Q: The target is the OCT domain of the GTPase Obg from Dehalococcoides mccartyi: PAPKGKMGFRITRLEDGWQVEAPEIERIIEHSDIEDPEVRRQVMVLLKHRSVQQSLIKSGAVIGQKIITGRMEWYL

The starting binder is a nanobody: EVQLVESGGGLVQPGGSLTLSCAASGFTVSDRPTAWYRQAPGKKRELVAGIILEGALFYADSVKGRFTISRDNAKNSVYLQMNSLRAEDTAVYYCAANLRGNYLITNMKYWGQGTLVTVSS

Predicted starting complex, target first:
Amino acid sequence: PAPKGKMGFRITRLEDGWQVEAPEIERIIEHSDIEDPEVRRQVMVLLKHRSVQQSLIKSGAVIGQKIITGRMEWYL
Amino acid sequence: EVQLVESGGGLVQPGGSLTLSCAASGFTVSDRPTAWYRQAPGKKRELVAGIILEGALFYADSVKGRFTISRDNAKNSVYLQMNSLRAEDTAVYYCAANLRGNYLITNMKYWGQGTLVTVSS
């Protein structure tokens, strides 16, 4: 599915968490060693910069829920 | 030719402040990730602060609230304002930048020679 267009990301509820689609960030994740803690911290900074965490909370996400962005799993 | 030249290091007392500058030539700082790293004797080089995609900023936990990274695109320069300095901030500070098309501060390609910051009473 296409991005929403406004912030360049889309949030979808899953049965056990949420999915965040953000094409440019997903390309970064695809080409990065996401097991490296410094890489993960930088990706989290990018997500925060676009207010992704804030948008998830507004959509009903709860602290501790699993979020998937590309192949990266992270927790709110 | 690509160059990064750090300046502004020196001796400062605990609690003091210092501004580091990094002048870049041969490339434009605004279109690639840039960062400050530091290396204390006997320790691995560590990331201190960085500017990444869309101008997003990040800081190591040990410097958050005390250090500020900034960029002046007109001067093609990157700065590190260091406040409330502590003995453990003593290190050689390096400016680094990556290739165009890289979005993260990993495997940095361009490095300056470093500038020494000593925090001592």
């Amino acid at each position: 599915p296409a991005p929403k267009g406004k912030m360049g990301f889309r949030i979808t509820r899953l049965e056990d968490g949420w999915q965040v689609e953000a094409p440019e960030i997903e390309r970064i994740i695809e080409h990065s060693d996401i097991e490296d803690p410094e890489v993960r911290r930088q990706v989290m900074v990018l997500l925060k910069h676009r207010s992704v965490q804030q948008s998830l909370i507004k959509s009903g996400a709860v602290i501790g829920q699993k979020i998937i962005t590309g192949r990266m799993e992270w927790y709110l | 030719e690509v160059q990064l030249v750090e300046s502004g290091g020196g001796l400062v007392q605990p609690g003091g402040s210092l501004t580091l500058s990094c002048a870049a030539s041969g490339f434009t700082v605004s279109d690639r990730p840039t960062a400050w790293y530091r290396q204390a004797p006997g320790k691995k080089r560590e990331l201190v602060a960085g500017i990444i995609l869309e101008g997003a900023l990040f800081y190591a936990d040990s410097v958050k609230g005390r250090f500020t990274i900034s960029r002046d695109n007109a001067k093609n320069s990157v700065y590190l304002q260091m406040n409330s300095l502590r003995a453990e901030d003593t290190a050689v500070y390096y400016c680094a930048a990556n290739l165009r098309g890289n979005y993260l501060i990993t495997n940095m390609k361009y490095w300056g020679q470093g500038t020494l910051v000593t925090v001592s009473s």

Where do the two meet?

A: On a mostly helical patch of the target. Numbering runs sequentially along each chain, not by an antibody scheme. The binder's CDR2 loop lies against target Q42, V45, L46 and H49 and makes polar contacts with R41 and R50, while CDR3 covers target I28 and Q42. All structures and binding changes here come from a computer model that predicts and rates interfaces, not from measurement. Each round makes one replacement in the template, the best design so far.

Q: What does I105L do in CDR3?

A: I105 makes a backbone hydrogen bond with target Q42. With leucine the modelled interaction gets stronger, and this design becomes the template. L105 keeps the bond and also rests against Q42, probably because its branch point sits farther from the backbone. Elsewhere, binder E54 gains contact with target M7, and binder Y59 loses a backbone hydrogen bond with target R41.

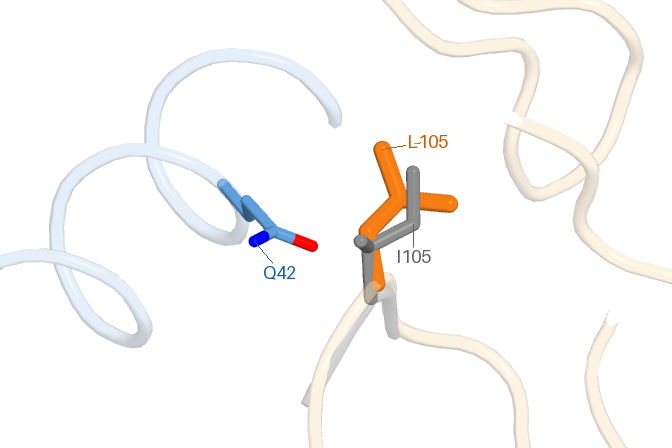
I105L beside target Q42, with the old side chain gray, the new one orange and the target blue. Only one of the repeated predictions is pictured each time, with dashes for its possible hydrogen bonds; a bond that most other predictions lack is treated as absent in the text.

Q: And E54D, in CDR2?

A: E54 touches target M7, shares a backbone hydrogen bond with H49 and forms a salt bridge with R50. The variant is about level by the score, so the template stays. Aspartate gives up M7 but keeps both polar links, which suggests that the shorter acid reaches far enough.

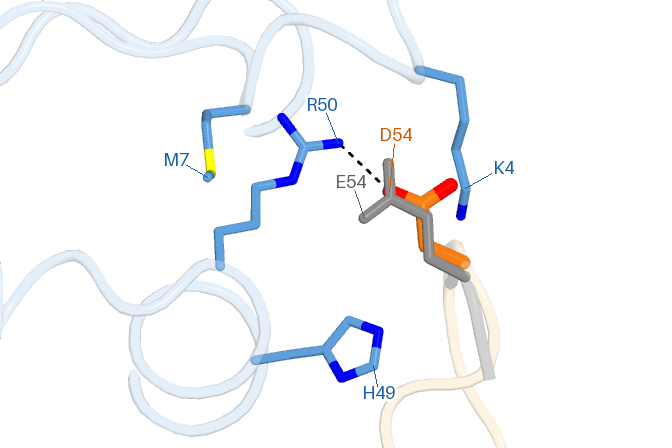
E54D with target K4, M7, H49 and R50.

Q: What about P33A in CDR1?

A: P33 has no consistent contact with the target. Predicted binding is essentially unchanged, and proline is kept. Alanine finds no lasting partner either, so this side chain seems to contribute little to the interface.

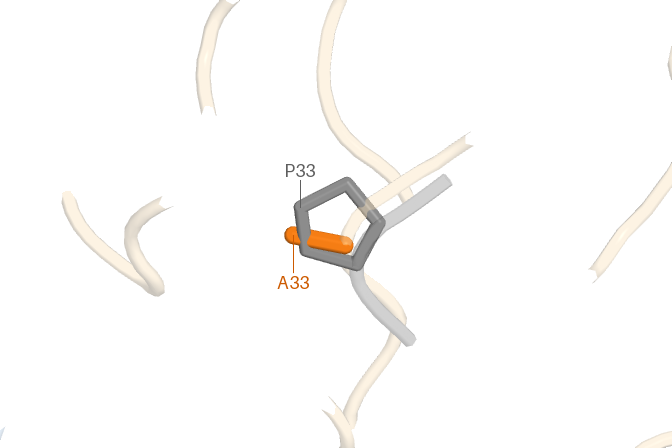
P33A, with no target residue near enough to be drawn.

Q: How does Y103Q fare in CDR3?

A: Y103 leans on target I28. The modelled interaction holds about steady, and the template is unchanged. Glutamine also touches I28, so an aromatic ring appears unnecessary for that contact.

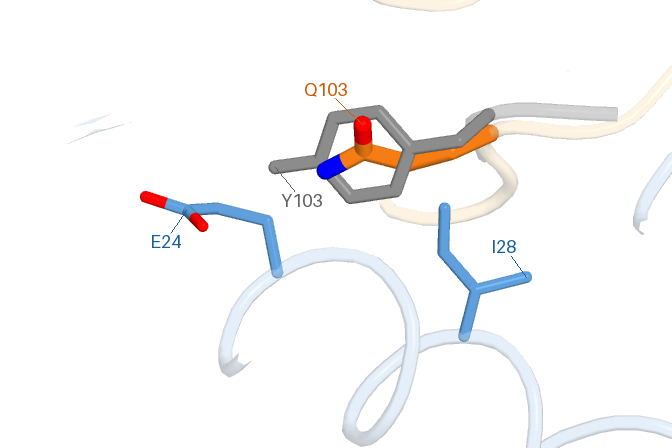
Y103Q near target E24 and I28.

Q: What happens with I52F in CDR2?

A: I52 sits against target V45 and L46, a hydrophobic pair. The variant is expected to be a stronger binder and becomes the template, carrying I105L with it. F52 retains both contacts and extends to target Q42, while binder E54 now packs against target H49. The ring probably covers this nonpolar surface more fully.

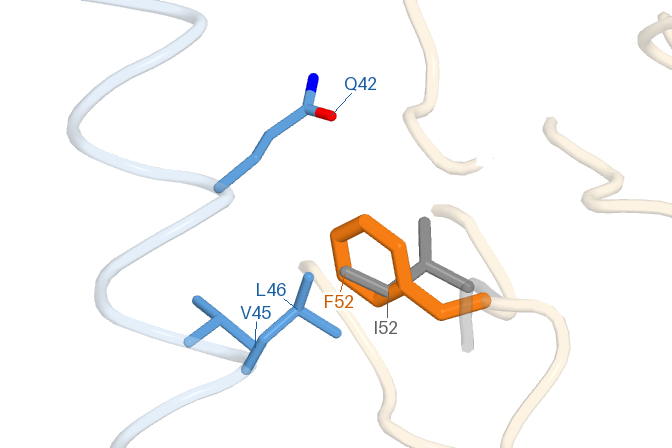
I52F against target Q42, V45 and L46.

Q: And F52N at the same position?

A: F52 spans target Q42, V45 and L46. Asparagine is far inferior by the score, so phenylalanine stays. No reliable bound arrangement is predicted, which leaves no new contacts to read. A small polar amide is presumably a poor partner for valine and leucine, which cannot replace its hydrogen bonds to water.

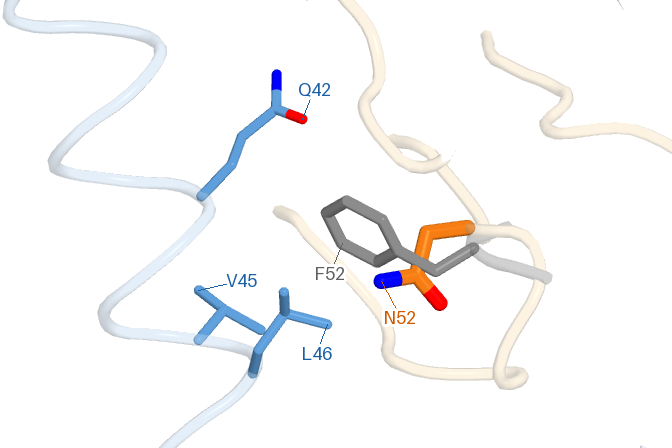
F52N with target Q42, V45 and L46.

Q: What does E54N do?

A: In this template, E54 lies against target L46 and H49 and pairs with the charge of R50. The modelled interaction gets much weaker, and the replacement is dropped. N54 touches target M7 and H49 and has a backbone hydrogen bond with H49, but the salt bridge is gone. Binder Y59 regains its bond to target R41, and binder Y103 reaches target M7 and E24. Those additions apparently cannot make up for losing the negative charge.

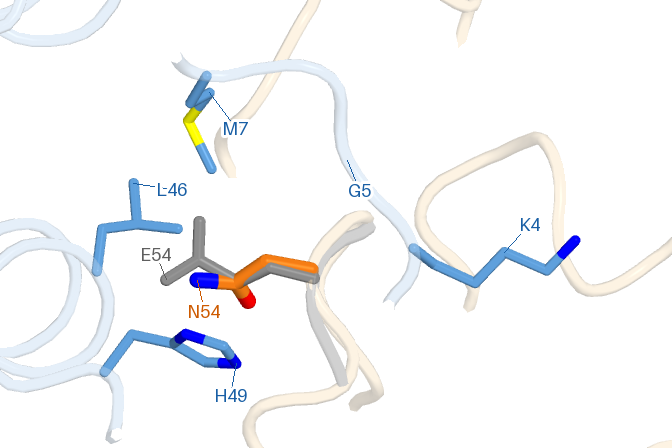
E54N with target K4, G5, M7, L46 and H49, the old binder laid onto the new pose.

Q: What about L105N?

A: L105 has both packing and a backbone hydrogen bond with target Q42. This variant is expected to be a much weaker binder, so leucine remains. The model cannot place it on the target with confidence. Since a backbone bond is in principle open to asparagine too, the likely loss is the nonpolar bulk that leucine and isoleucine share.

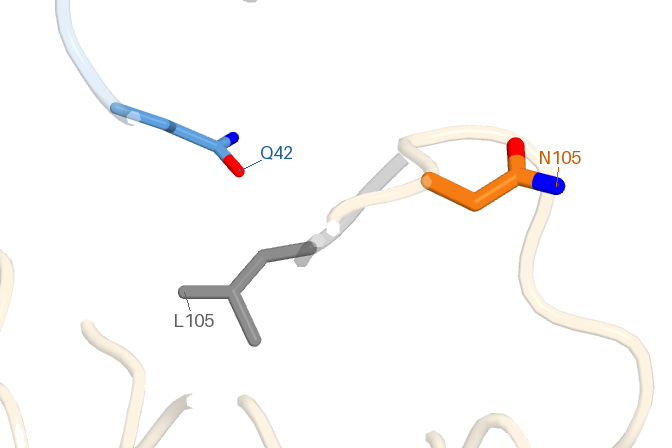
L105N beside target Q42, the variant laid onto the earlier design's pose.

Q: How does Y103Q behave with F52 in the binder?

A: Y103 still rests on target I28. The two designs are comparable by the score, and tyrosine stays. Q103 contacts target I28 and E24 and hydrogen-bonds to E24. That bond may simply replace one with water, giving little net gain.

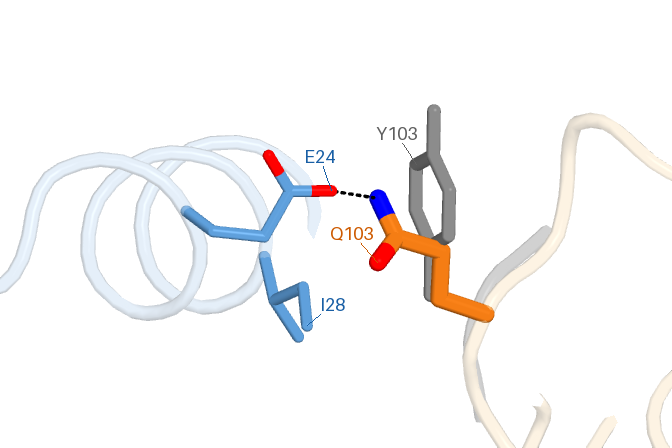
Y103Q with target E24 and I28.

Q: What comes of F58Y in CDR2?

A: F58 lies along target R41 and Q42. The modelled interaction hardly changes, so the replacement is not carried forward. Tyrosine preserves that packing and adds hydrogen bonds to target E38 and R41. The ring probably does the useful work, with the new bonds only repaying the cost of stripping water from polar groups.

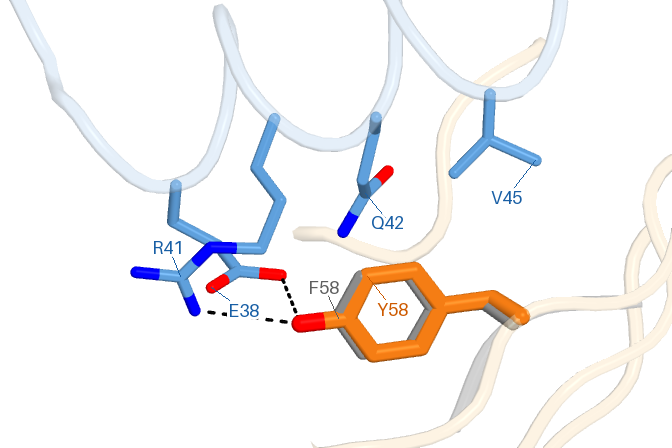
F58Y among target E38, R41, Q42 and V45.

Q: And Y103I?

A: The tyrosine's partner is target I28. Isoleucine is inferior by the score and is set aside. It touches both I28 and E24 on the target, so the contacts do not explain the decline. Possibly a side chain branched next to the backbone suits this loop less well than tyrosine or glutamine.

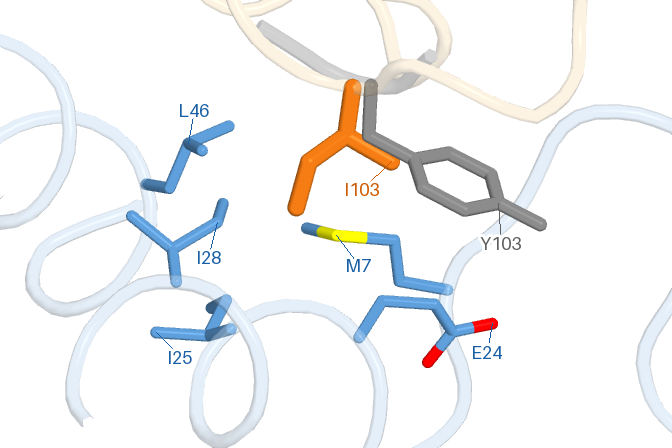
Y103I with target M7, E24, I25, I28 and L46, the old binder laid onto the new pose.

Q: What does F52L do?

A: F52 covers target Q42, V45 and L46. The leucine variant is expected to bind about as well, and the template keeps phenylalanine. L52 touches only V45 and L46, as the original isoleucine does. Reaching Q42 therefore seems dispensable, and the advantage over isoleucine may lie in how the side chain's shape fits the hydrophobic pair.

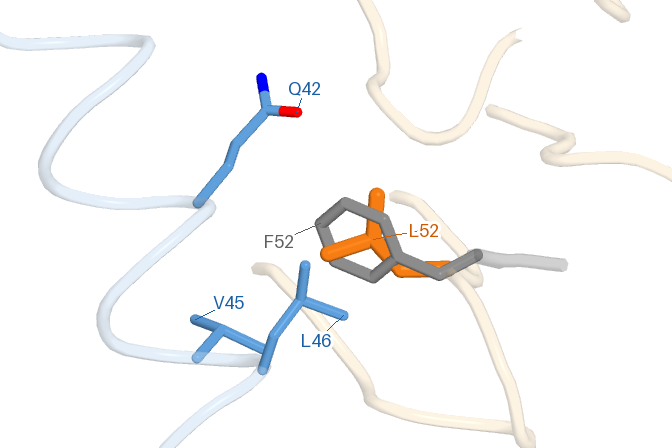
F52L against target Q42, V45 and L46.

Q: How about A56N in CDR2?

A: The methyl group of A56 sits against target H49. With asparagine the modelled interaction gets far weaker, so alanine is retained. N56 touches target L46 as well as H49, and binder F58 picks up target V45, but binder E54 no longer packs against H49. A larger, polar group may crowd this spot and unsettle its neighbours.

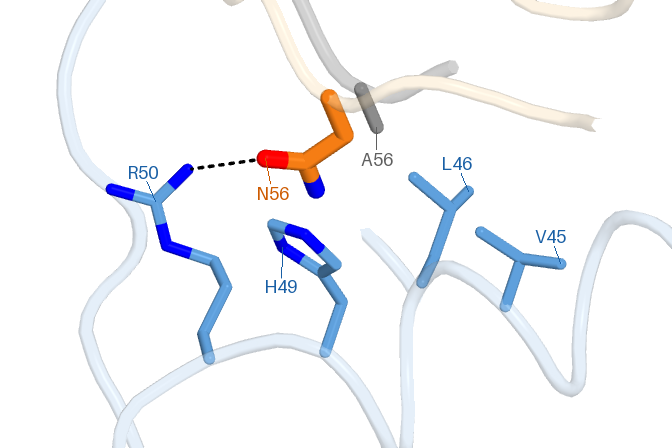
A56N with target V45, L46, H49 and R50.

Q: What does E54D do in the present template?

A: E54 contacts target L46 and H49 and forms the salt bridge with R50. Here aspartate is superior by the score, and it joins I52F and I105L in the template. D54 keeps the salt bridge and trades the packing for a backbone hydrogen bond with H49. The same replacement is neutral when the binder has I52, so F52 may position the loop to favor the shorter acid. Aspartate's contacts are alike in both cases and do not settle the matter.

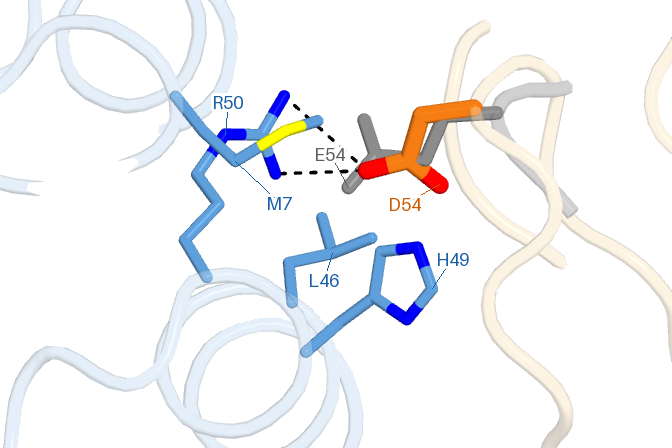
E54D with target M7, L46, H49 and R50.

Q: And Y103Q with D54 in the binder?

A: Y103 again lies on target I28. Predicted binding is much the same, and the template stands. Glutamine maintains the I28 contact, while binder L104 loses touch with target Q42 at no evident cost. Position 103 seems to accept glutamine in each background tried.

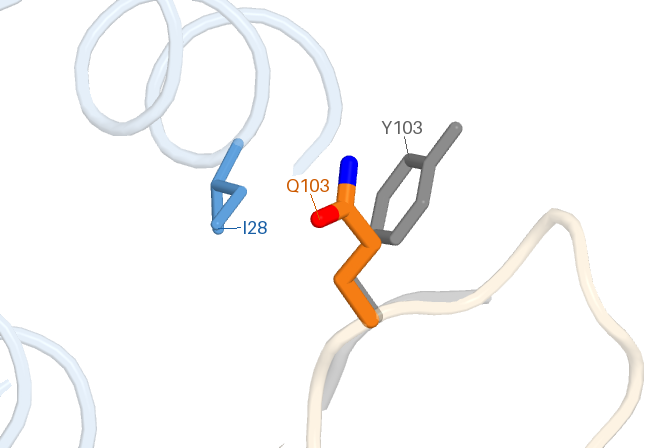
Y103Q beside target I28.

Q: What happens with F52V?

A: F52 is seated on target Q42, V45 and L46. The valine variant is expected to be a far weaker binder and is not adopted. V52 only grazes L46. Valine is hydrophobic, but probably too short to fill the space.

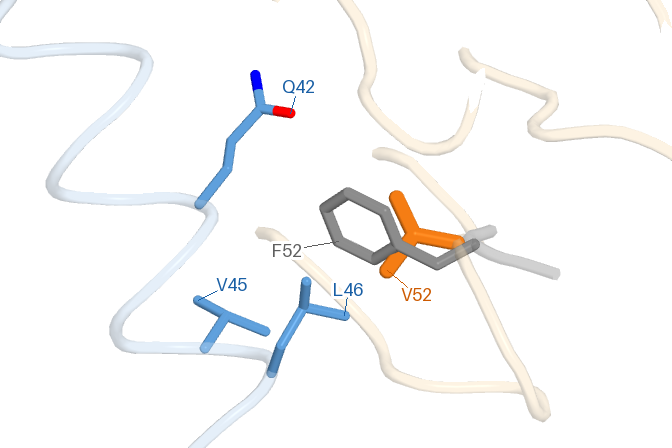
F52V with target Q42, V45 and L46.

Q: Which design is best overall?

A: The one carrying I52F/E54D/I105L, which is far superior to the start by the score: EVQLVESGGGLVQPGGSLTLSCAASGFTVSDRPTAWYRQAPGKKRELVAGIFLDGALFYADSVKGRFTISRDNAKNSVYLQMNSLRAEDTAVYYCAANLRGNYLLTNMKYWGQGTLVTVSS

Its interface is predicted with moderate confidence. Besides the contacts at the replaced positions, it includes a salt bridge from binder framework residue D61 to target R41, and packing of binder L104 against target I28, V39 and Q42.

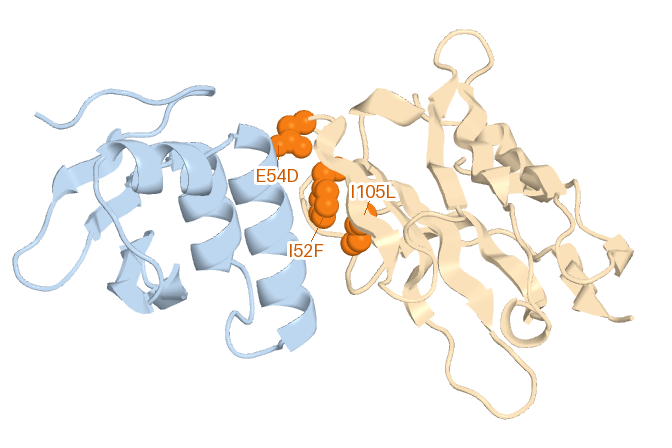
The whole final complex, with the target pale blue, the binder pale orange and the side chains that differ from the start as orange spheres.

Q: What does this target want from a binder?

A: The predictions favor well-fitted nonpolar side chains along target Q42, V45 and L46, with an acid facing target R50. Binder position 52 does best with phenylalanine or leucine, less well with isoleucine, and badly with valine or asparagine. Position 54 calls for a negative charge, preferably aspartate when F52 is present. At 105, leucine is the favored partner for target Q42, and at 56, small alanine suits target H49.

Binder position 58 accepts phenylalanine or tyrosine against target R41 and Q42, and 103 accepts tyrosine or glutamine against target I28, though isoleucine is disfavored there. Binder D61 and L104 also take part, but their preferences are untested. The predictions argue against neutralizing the acid at 54 or putting asparagine at 52, 56 or 105. They also warn against treating extra hydrogen bonds as gains in themselves, since shape and charge appear to count for more.